Editing a minibinder against sarcosine oxidase subunit gamma

The target, Rothia sarcosine oxidase subunit gamma (possibly one domain of it): MDHDSNLPSIAEEFVEAMDEVTDTRVQLQEISDLFLFRIEIDPSTDAARRIEKVLGAALPTTRGQVTGDATALHLLYGTRQVVACLYVEEGVYLVVTRVDAVKLGRALTAALGRDEGLVLDVSVNRTVLNLSGVAAADVIDEVVHFDFPPDFFDPGKALSCTVAEARIMLWRIDELEYLVVPRASDTAPFLVNILDACEKVK

The starting minibinder, 78 residues long: MGKIYETPNFRMNQLSKGNVILVFRKKDKDKVISFAKENGYDIDEDEIAPNSKDKLAMQIEDVEDGEELYELLKELLQ

Folding the sequences together gives this model.
């Protein structure tokens, strides 16, 4: 039985186009083996402390902060199970992981218990794209309009951004490497924009 | 459909048309180039590009058997 009534990732419809722009200077591909949870919780509560214990990491406290094990090698390439927690806003967090999403989701839900908050598996409602290479930052500059100084977005930071009215999470996991996470419903128009940018920076 | 093969030491991204983008440690550059030449893989040394502080990216053209290449690279790049 199909438990998922949300749109699947539509990046599959763009596989040929992503391959066409991919070379040694810029690589663009969908990552389909990550799981994502949205957590809403008052960070001053005992429930937040129980959530942190399940995650194995503190909740981030400031814009741009990522906590947990956020290294690109472990998240994208390694065999080690990884949990990273991204600051969306105070009281709102996005967890990115390769661990068993069912087990993690149950543990997070149990840690919340009956307290006020939300733990929601959003994996099927998000598309995860990897953008990397020497031209990756130029591609980002073409499509994203930042409202902060350029030196704010150092490697290791993750920011909510808007691109052509699509809200995305943009995570700079290394100097030349990003995860870009549009909502599933925004993925097609987002991919049109980023593919155009990939062509332009060549 | 493209595939990603990975270890802590390298990533092999096989694109849907058979080209491979190989991301590997800078210290392994000579070893990777020698391996590719000795085994007849089609590479362009002049197009090798930085991928991170420690890693380089290189394209290998027309790879028919990505799983075979991956197993060879795992042995080479331990």
């Amino acid at each position: 039985m199909d438990h998922d009534s949300n749109l699947p990732s539509i990046a599959e419809e763009f596989v040929e186009a992503m391959d066409e722009v991919t070379d040694t200077r810029v690589q663009l591909q969908e990552i389909s083996d990550l799981f994502l949870f949205r957590i809403e919780i008052d960070p001053s509560t005992d429930a937040a402390r129980r959530i942190e214990k399940v995650l194995g990491a503190a909740l981030p406290t400031t814009r741009g902060q990522v906590t947990g094990d956020a290294t690109a090698l472990h998240l994208l390439y390694g065999t080690r199970q990884v949990v990273a927690c991204l600051y969306v806003e105070e009281g709102v967090y996005l967890v990115v992981t390769r661990v068993d999403a069912v087990k993690l989701g149950r543990a997070l839900t149990a840690a919340l218990g009956r307290d006020e908050g939300l733990v929601l598996d959003v994996s099927v409602n998000r598309t995860v794209l990897n953008l990397s290479g020497v031209a990756a930052a130029d591609v980002i500059d073409e499509v994203v309009h930042f409202d902060f100084p350029p030196d704010f977005f150092d490697p290791g930071k993750a920011l909510s951004c808007t691109v052509a009215e699509a809200r995305i999470m943009l995570w700079r996991i290394d100097e030349l490497e990003y995860l870009v996470v549009p909502r599933a419903s925004d993925t097609a128009p987002f991919l049109v924009n980023i593919l155009d940018a990939c062509e332009k920076v060549k | 459909m493209g595939k990603i093969y990975e270890t802590p030491n390298f990533r092999m991204n096989q694109l849907s048309k058979g080209n491979v983008i190989l991301v590997f440690r800078k210290k392994d550059k000579d070893k990777v180039i020698s391996f590719a030449k000795e085994n007849g893989y089609d590479i362009d040394e002049d197009e090798i590009a930085p991928n991170s502080k420690d890693k380089l990216a290189m394209q290998i053209e027309d790879v028919e058997d990505g799983e075979e290449l991956y197993e060879l690279l795992k042995e080479l790049l331990q």

All structures and binding effects described here are inferred by computation rather than measured.

The site spans helix, loop and strand. At the start, the binder's second strand offers N13 for a hydrogen bond to target Q29, while R11 hydrogen-bonds to target Y77 and forms a salt bridge with target E177. On the first strand, I4 rests against target Q29 and E6 against target Y77. Binder S16 hydrogen-bonds to D19 in a target helix, and binder L15, I21 and A57 lie along the target's T22–T24 loop.

Residues belong to the binder unless marked as the target's. Each design is made from, and compared with, the parent sequence, meaning the best one so far.

1. Q: What is the predicted binding consequence of N13V+I21G? A: Greatly reduced binding. In the parent sequence, N13 hydrogen-bonds to target Q29, and I21, on the third strand, lies against target D23 and Q27. Valine's side chain cannot make that bond, and glycine has no side chain to pack. The variant cannot be placed reliably on the target, and either edit could be responsible. The starting sequence remains the parent.

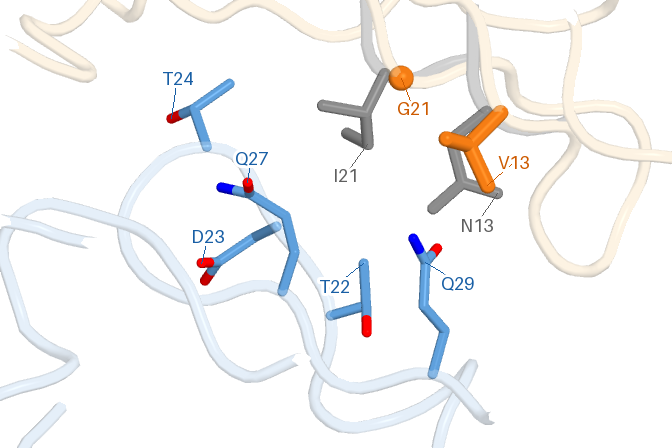
N13V+I21G laid onto the earlier pose near target D23, Q27 and Q29, with old side chains gray, new ones orange and target residues blue. These views use one predicted model apiece and draw its polar contacts as dashes; the text goes by what most predictions agree on, which may be fewer bonds.

2. Q: Does E6K+Q59K compromise recognition of the target? A: No, predicted recognition improves greatly. K6 keeps the contact with target Y77 and adds salt bridges to target D174 and E177, acids that may have repelled the original glutamate. Position 59, on the fifth strand, only grazes the target before and after. Elsewhere, I4 reaches target N130, N13 meets target Q27, and the Q14 backbone hydrogen-bonds to target Q29. The credit cannot be divided between the edits, and both enter the new parent sequence.

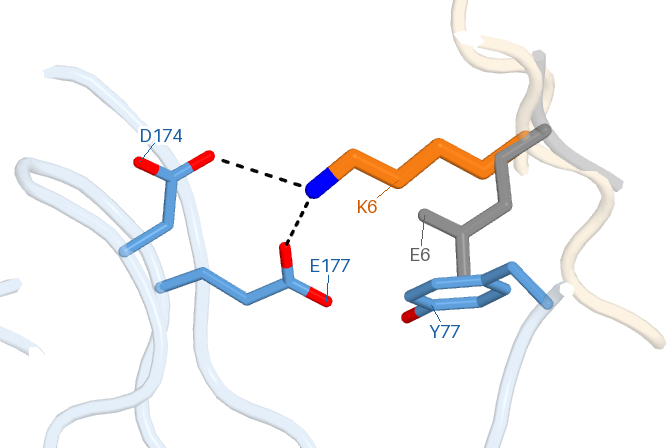
E6K beside target Y77, D174 and E177, with the old binder laid onto the new pose.

3. Q: Should K6L+P50M be avoided? A: Yes, predicted binding drops sharply. L6 lies against target L76 and Y77 but gives up lysine's salt bridges. Position 50, on the fourth strand, merely brushes target V134 as either residue. I4 loses target Y77 and I21 loses target T24. A bulky branched side chain at position 6 may disturb nearby packing, though replacing proline could also matter. Neither edit is kept.

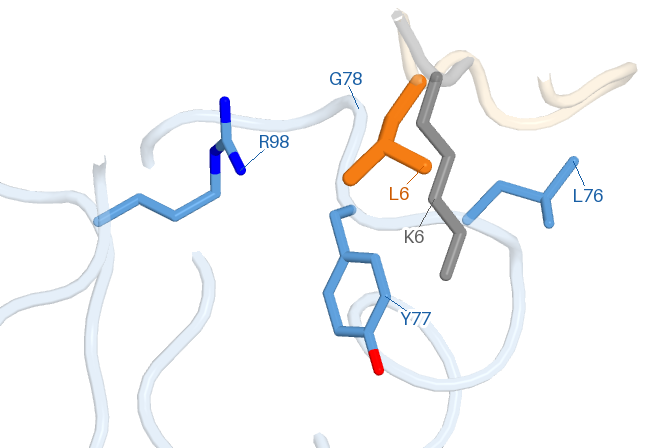
K6L with target L76, Y77 and R98.

4. Q: Does I4F+K59E compromise binding relative to the parent sequence? A: Yes, the prediction is far worse. I4 fits against target Q29, Y77 and N130, whereas F4 meets target Q29 and I31. The binder shifts, and K6 trades its salt bridges for one with target D33, close to the like charge of target R98. Position 59 still only skims target T24. The aromatic ring may be too large, but its effect is not isolated. The parent sequence stays.

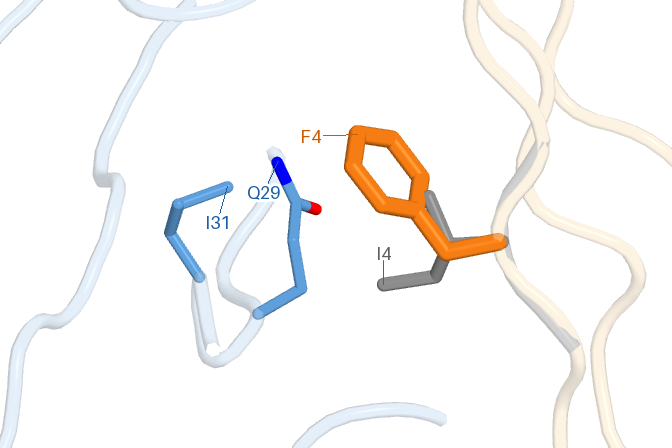
I4F with target Q29 and I31.

5. Q: Does S16L+I21T make this a better binder? A: No, it is predicted to be a far worse one. S16, in a loop, hydrogen-bonds to target D19 through backbone and side chain, and leucine lacks the hydroxyl. Threonine offers less nonpolar surface where I21 meets target D23, T24 and Q27. No dependable bound arrangement emerges, so these explanations rest on the old contacts alone. Both edits are dropped.

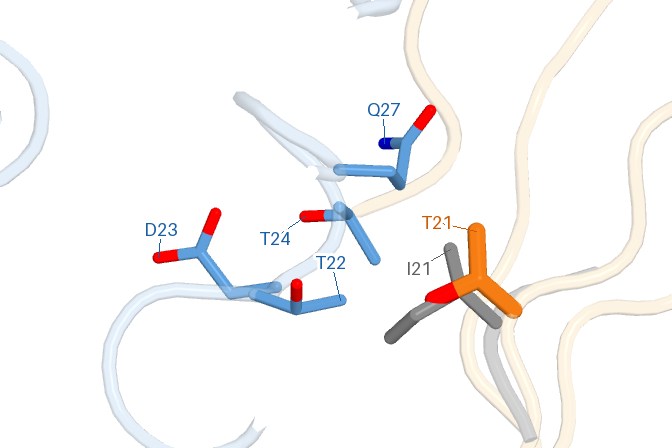
I21T with target D23, T24 and Q27.

6. Q: How would you summarise the effect of I4L? A: Predicted binding is much reduced. Leucine only grazes target Q29, E30 and I31, giving up isoleucine's packing against target Q29, Y77 and N130. The binder shifts, and K6 again moves toward target D33 and R98. A new backbone hydrogen bond from G2 to target D19 does not compensate. Since leucine and isoleucine are isomers, the place where the side chain branches appears to matter. I4 stays.

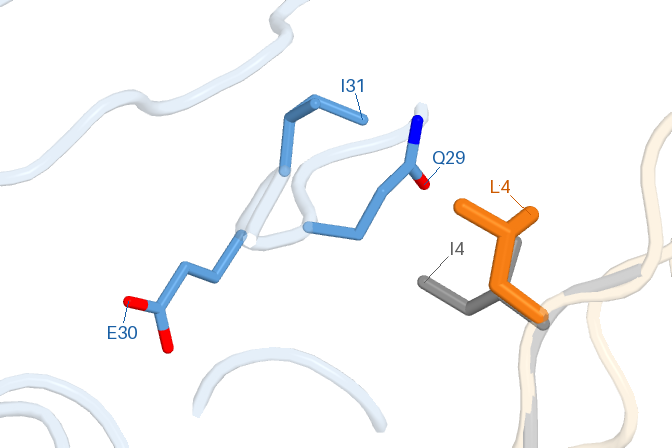
I4L with target Q29, E30 and I31.

7. Q: Does K6A compromise recognition of the target? A: No, predicted recognition improves. Alanine loses the salt bridges to target D174 and E177 but still rests against target Y77. P8 now meets target L73 and L15 meets target Q29, although I21 loses target T24. The salt bridges therefore look dispensable, and a small side chain may let this edge settle more closely. The parent sequence now carries A6 and K59.

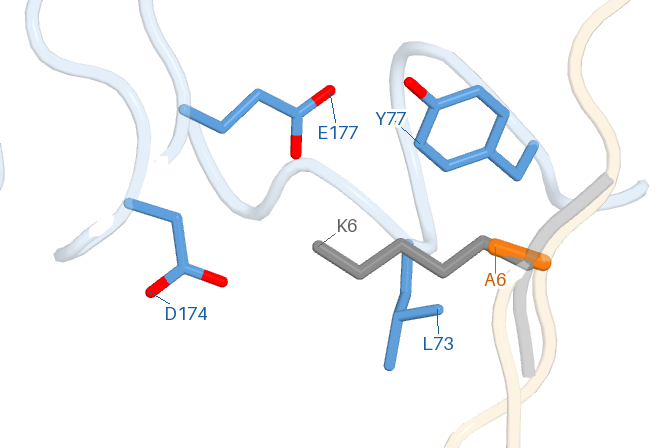
K6A with target L73, Y77, D174 and E177.

8. Q: Should A6K+N51K be avoided? A: Yes, modelled binding falls steeply. The restored lysine only brushes target L76, losing alanine's contact with target Y77 without recovering the salt bridges. On the fourth strand, N51 leaned on target V134, whereas K51 hydrogen-bonds to target S132. The binder shifts, separating I4 from target N130 and P8 from target L73, and breaking R11's hydrogen bond to target Y77. A6K undoes the previous gain, but N51K may contribute too. Neither is kept.

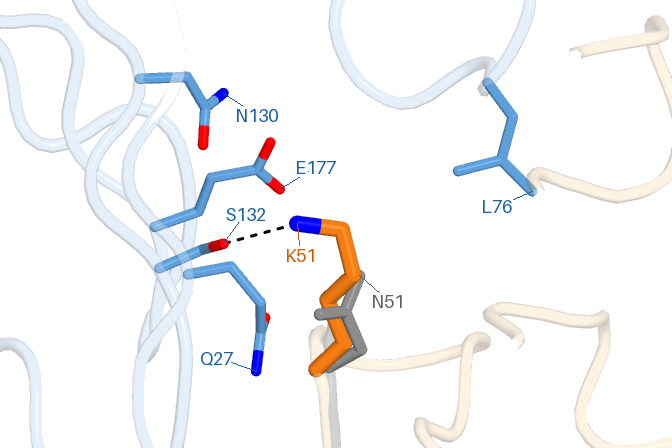
N51K with target Q27, N130 and S132.

9. Q: Does S16R+K55Q compromise binding relative to the parent sequence? A: Yes, it is expected to weaken binding greatly. R16 lies against target E16 in place of serine's hydrogen bonds to target D19. Position 55, on the fifth strand, has no lasting contact in either form. The binder moves, gaining contacts at target T24 and V134 while I4 and P8 lose packing. The contacts point toward S16R, but this pair cannot establish that. The parent sequence stays.

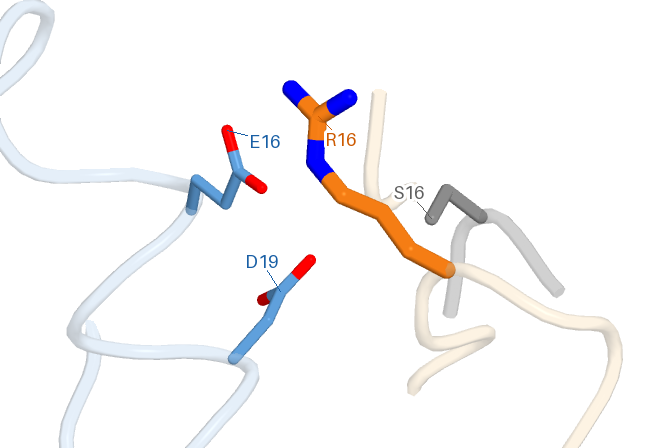
S16R with target E16 and D19.

10. Q: Does P8E make this a better binder? A: No, a much worse one by prediction. Proline, in the loop after the first strand, sits against target L73, while glutamate only skims target Y77 and R80. The binder shifts and, despite some new contacts, I4 loses target Y77 and N130. Proline probably supplies both a nonpolar surface and a stiff turn, neither of which a flexible acid would preserve. P8 stays.

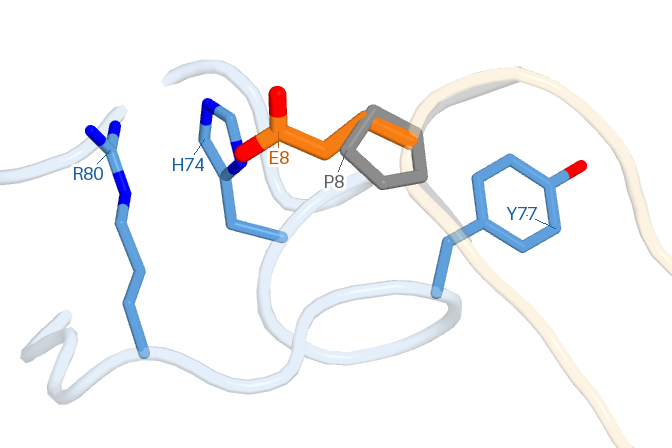
P8E with target H74, Y77 and R80.

11. Q: What does N13Q+K55Q mean for binding? A: A large predicted reduction. N13 touches target Q27 and hydrogen-bonds to target Q29, but the longer Q13 bonds to target D19 instead. The binder shifts, and R11 gains a hydrogen bond to target Q27 while losing its bond to target N130. Position 55 again makes no stable contact. Extra length at position 13 is a plausible cause, though K55Q is not excluded. Both edits are dropped.

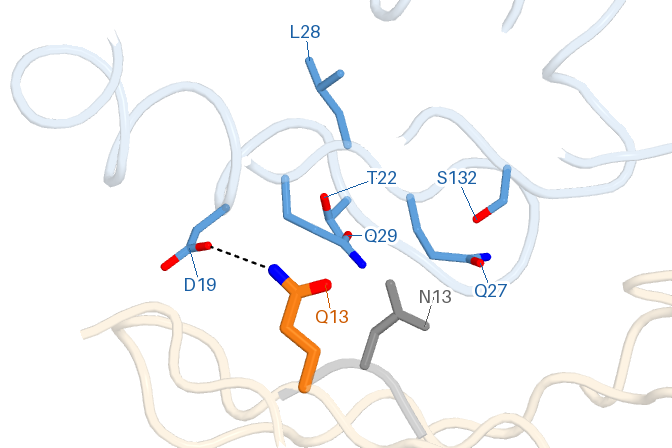
N13Q with target D19, Q27 and Q29.

12. Q: Does E47R+A49E compromise recognition of the target? A: No, predicted recognition is about the same. Loop residue E47 and fourth-strand A49 only brush target T24 in the parent sequence. R47 has no persistent contact, E49 grazes target T24 and R25, and I21 regains target T24. These positions seem peripheral enough to tolerate new charges, although opposing effects could cancel. The parent sequence is retained.

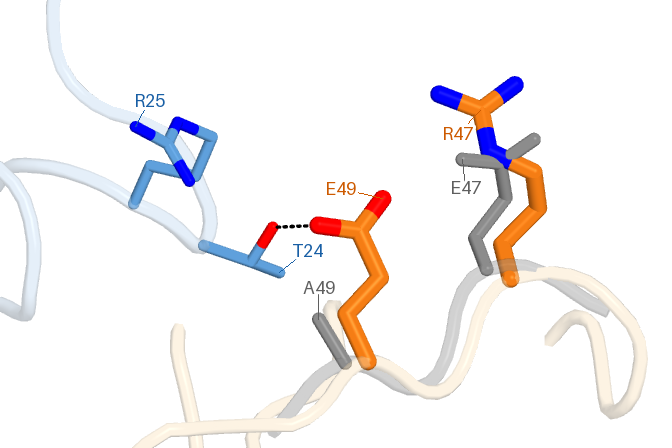
E47R+A49E with target T24 and R25.

13. Q: Should N51K on its own be avoided? A: Yes, computed binding drops sharply. Lysine exchanges asparagine's contact with target V134 for hydrogen bonds to target Q27 and S132. As in design 8, the binder shifts: I4 loses target N130, P8 loses target L73, and R11 loses its bond to target Y77. The long side chain seems to win local bonds at the expense of the wider fit. N51 stays.

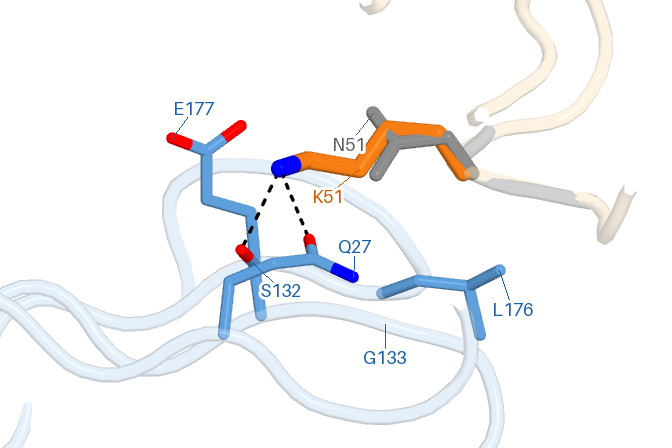
N51K with target Q27, S132 and E177.

14. Q: Does S16R alone compromise binding relative to the parent sequence? A: Yes, severely in the prediction. Arginine keeps the backbone hydrogen bond to target D19, adds a salt bridge to target E12 and lies against target V15. What disappears is serine's side-chain bond to target D19, suggesting that this short, well-placed hydroxyl is worth more than a flexible charge pair. S16R needs no help from K55Q to produce a large loss, and S16 stays.

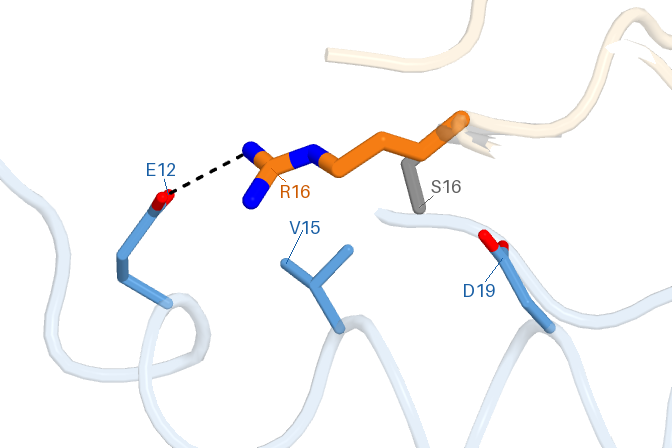
S16R with target E12, V15 and D19.

15. Q: Does N13Q alone make this a better binder? A: No, it is modelled as far worse. Glutamine still hydrogen-bonds to target Q29 but no longer rests against target Q27. The binder shifts, gaining contacts at target T24 and V134 while losing those of I4 with target N130 and P8 with target L73, along with R11's bond to target Y77. One extra methylene appears enough to misalign the interface. N13 stays.

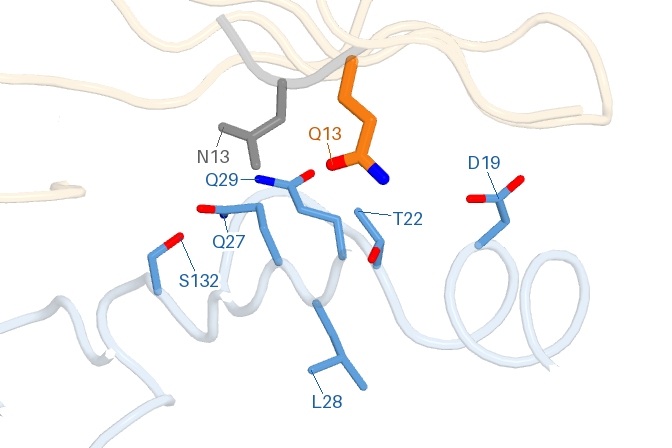
N13Q with target Q27, L28 and Q29.

16. Q: What is the binding consequence of G2S? A: Much weaker predicted binding. Glycine, in the opening loop, just brushes target Q29. Serine grazes target V15, D19 and Q29, and N13 loses target Q27. These small changes do not explain so large a loss, though glycine may allow a backbone shape that serine disfavors. G2 stays.

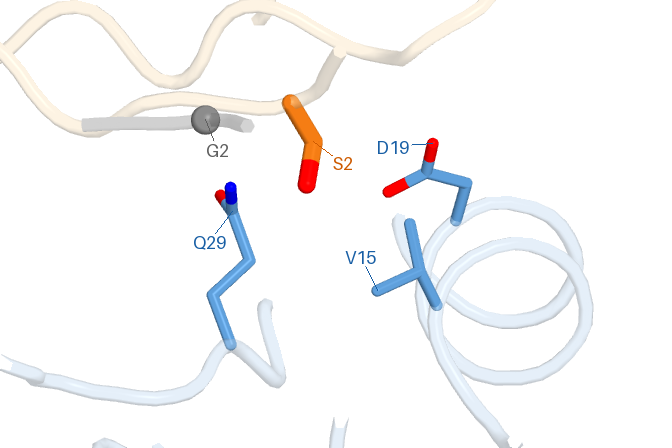
G2S with target V15, D19 and Q29.

17. Q: Does A6V+M58S compromise recognition of the target? A: Yes, predicted recognition suffers greatly. Alanine rests against target Y77, while valine only skims target L76 and Y77. The binder shifts, I4's packing and R11's hydrogen bond at target Y77 disappear, and N13 leaves target Q27. Position 58, on the fifth strand, grazes target T24 either way. Valine may be too bulky, or losing methionine may unsettle the binder's fold. Neither edit is kept.

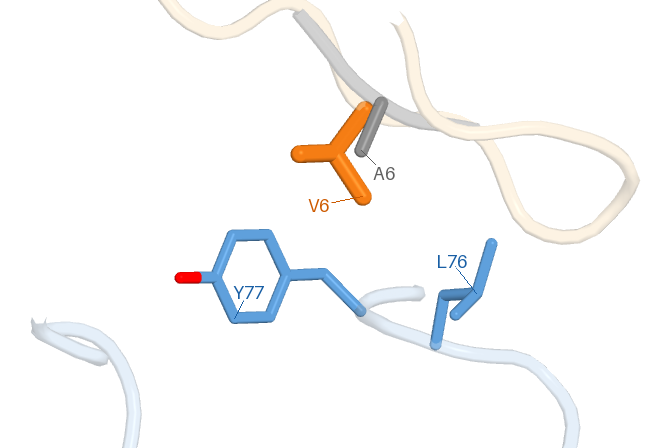
A6V with target L76 and Y77.

The best overall is design 7, which differs from the start by E6A+Q59K. It is predicted to bind far better than the starting sequence, with a confidently modelled interface.

Its sequence: MGKIYATPNFRMNQLSKGNVILVFRKKDKDKVISFAKENGYDIDEDEIAPNSKDKLAMKIEDVEDGEELYELLKELLQ

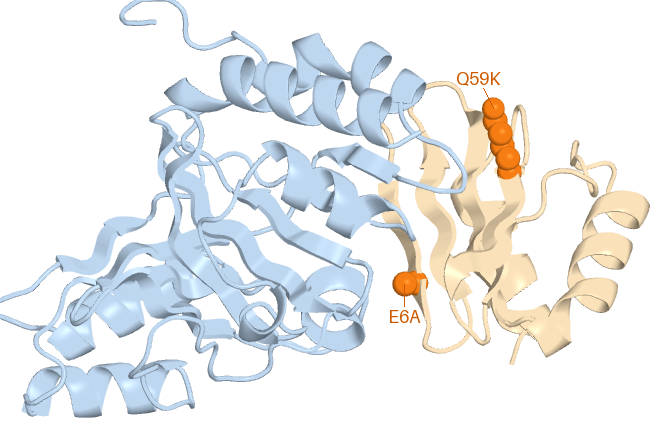
The final complex, with the target pale blue, the binder pale orange and the side chains changed by E6A+Q59K as orange spheres.

The predictions favor a binder whose first two strands fit closely against target Q27, Q29, Y77 and N130. That means beta-branched isoleucine at position 4, the short amide of asparagine at 13 and proline at 8 against target L73. Position 6 does best as a small, neutral alanine, with no need for a salt bridge to the nearby acids. Serine at 16 supplies a hydroxyl for target D19, asparagine at 51 rests on target V134, and glycine is preferred to serine at 2.

R11, never edited, hydrogen-bonds to target Y77, N130 and S132 and pairs with target E177. I21 covers target D23 and Q27 and seems worth keeping, although it was changed only alongside other edits. The contribution of K59 is likewise not isolated.

The predictions disfavor reshaping position 4, lengthening the side chains at 13, 16 or 51, and placing an acid at 8 or, probably, at 6. Above all, they favor preserving the overall fit over adding a local hydrogen bond or salt bridge.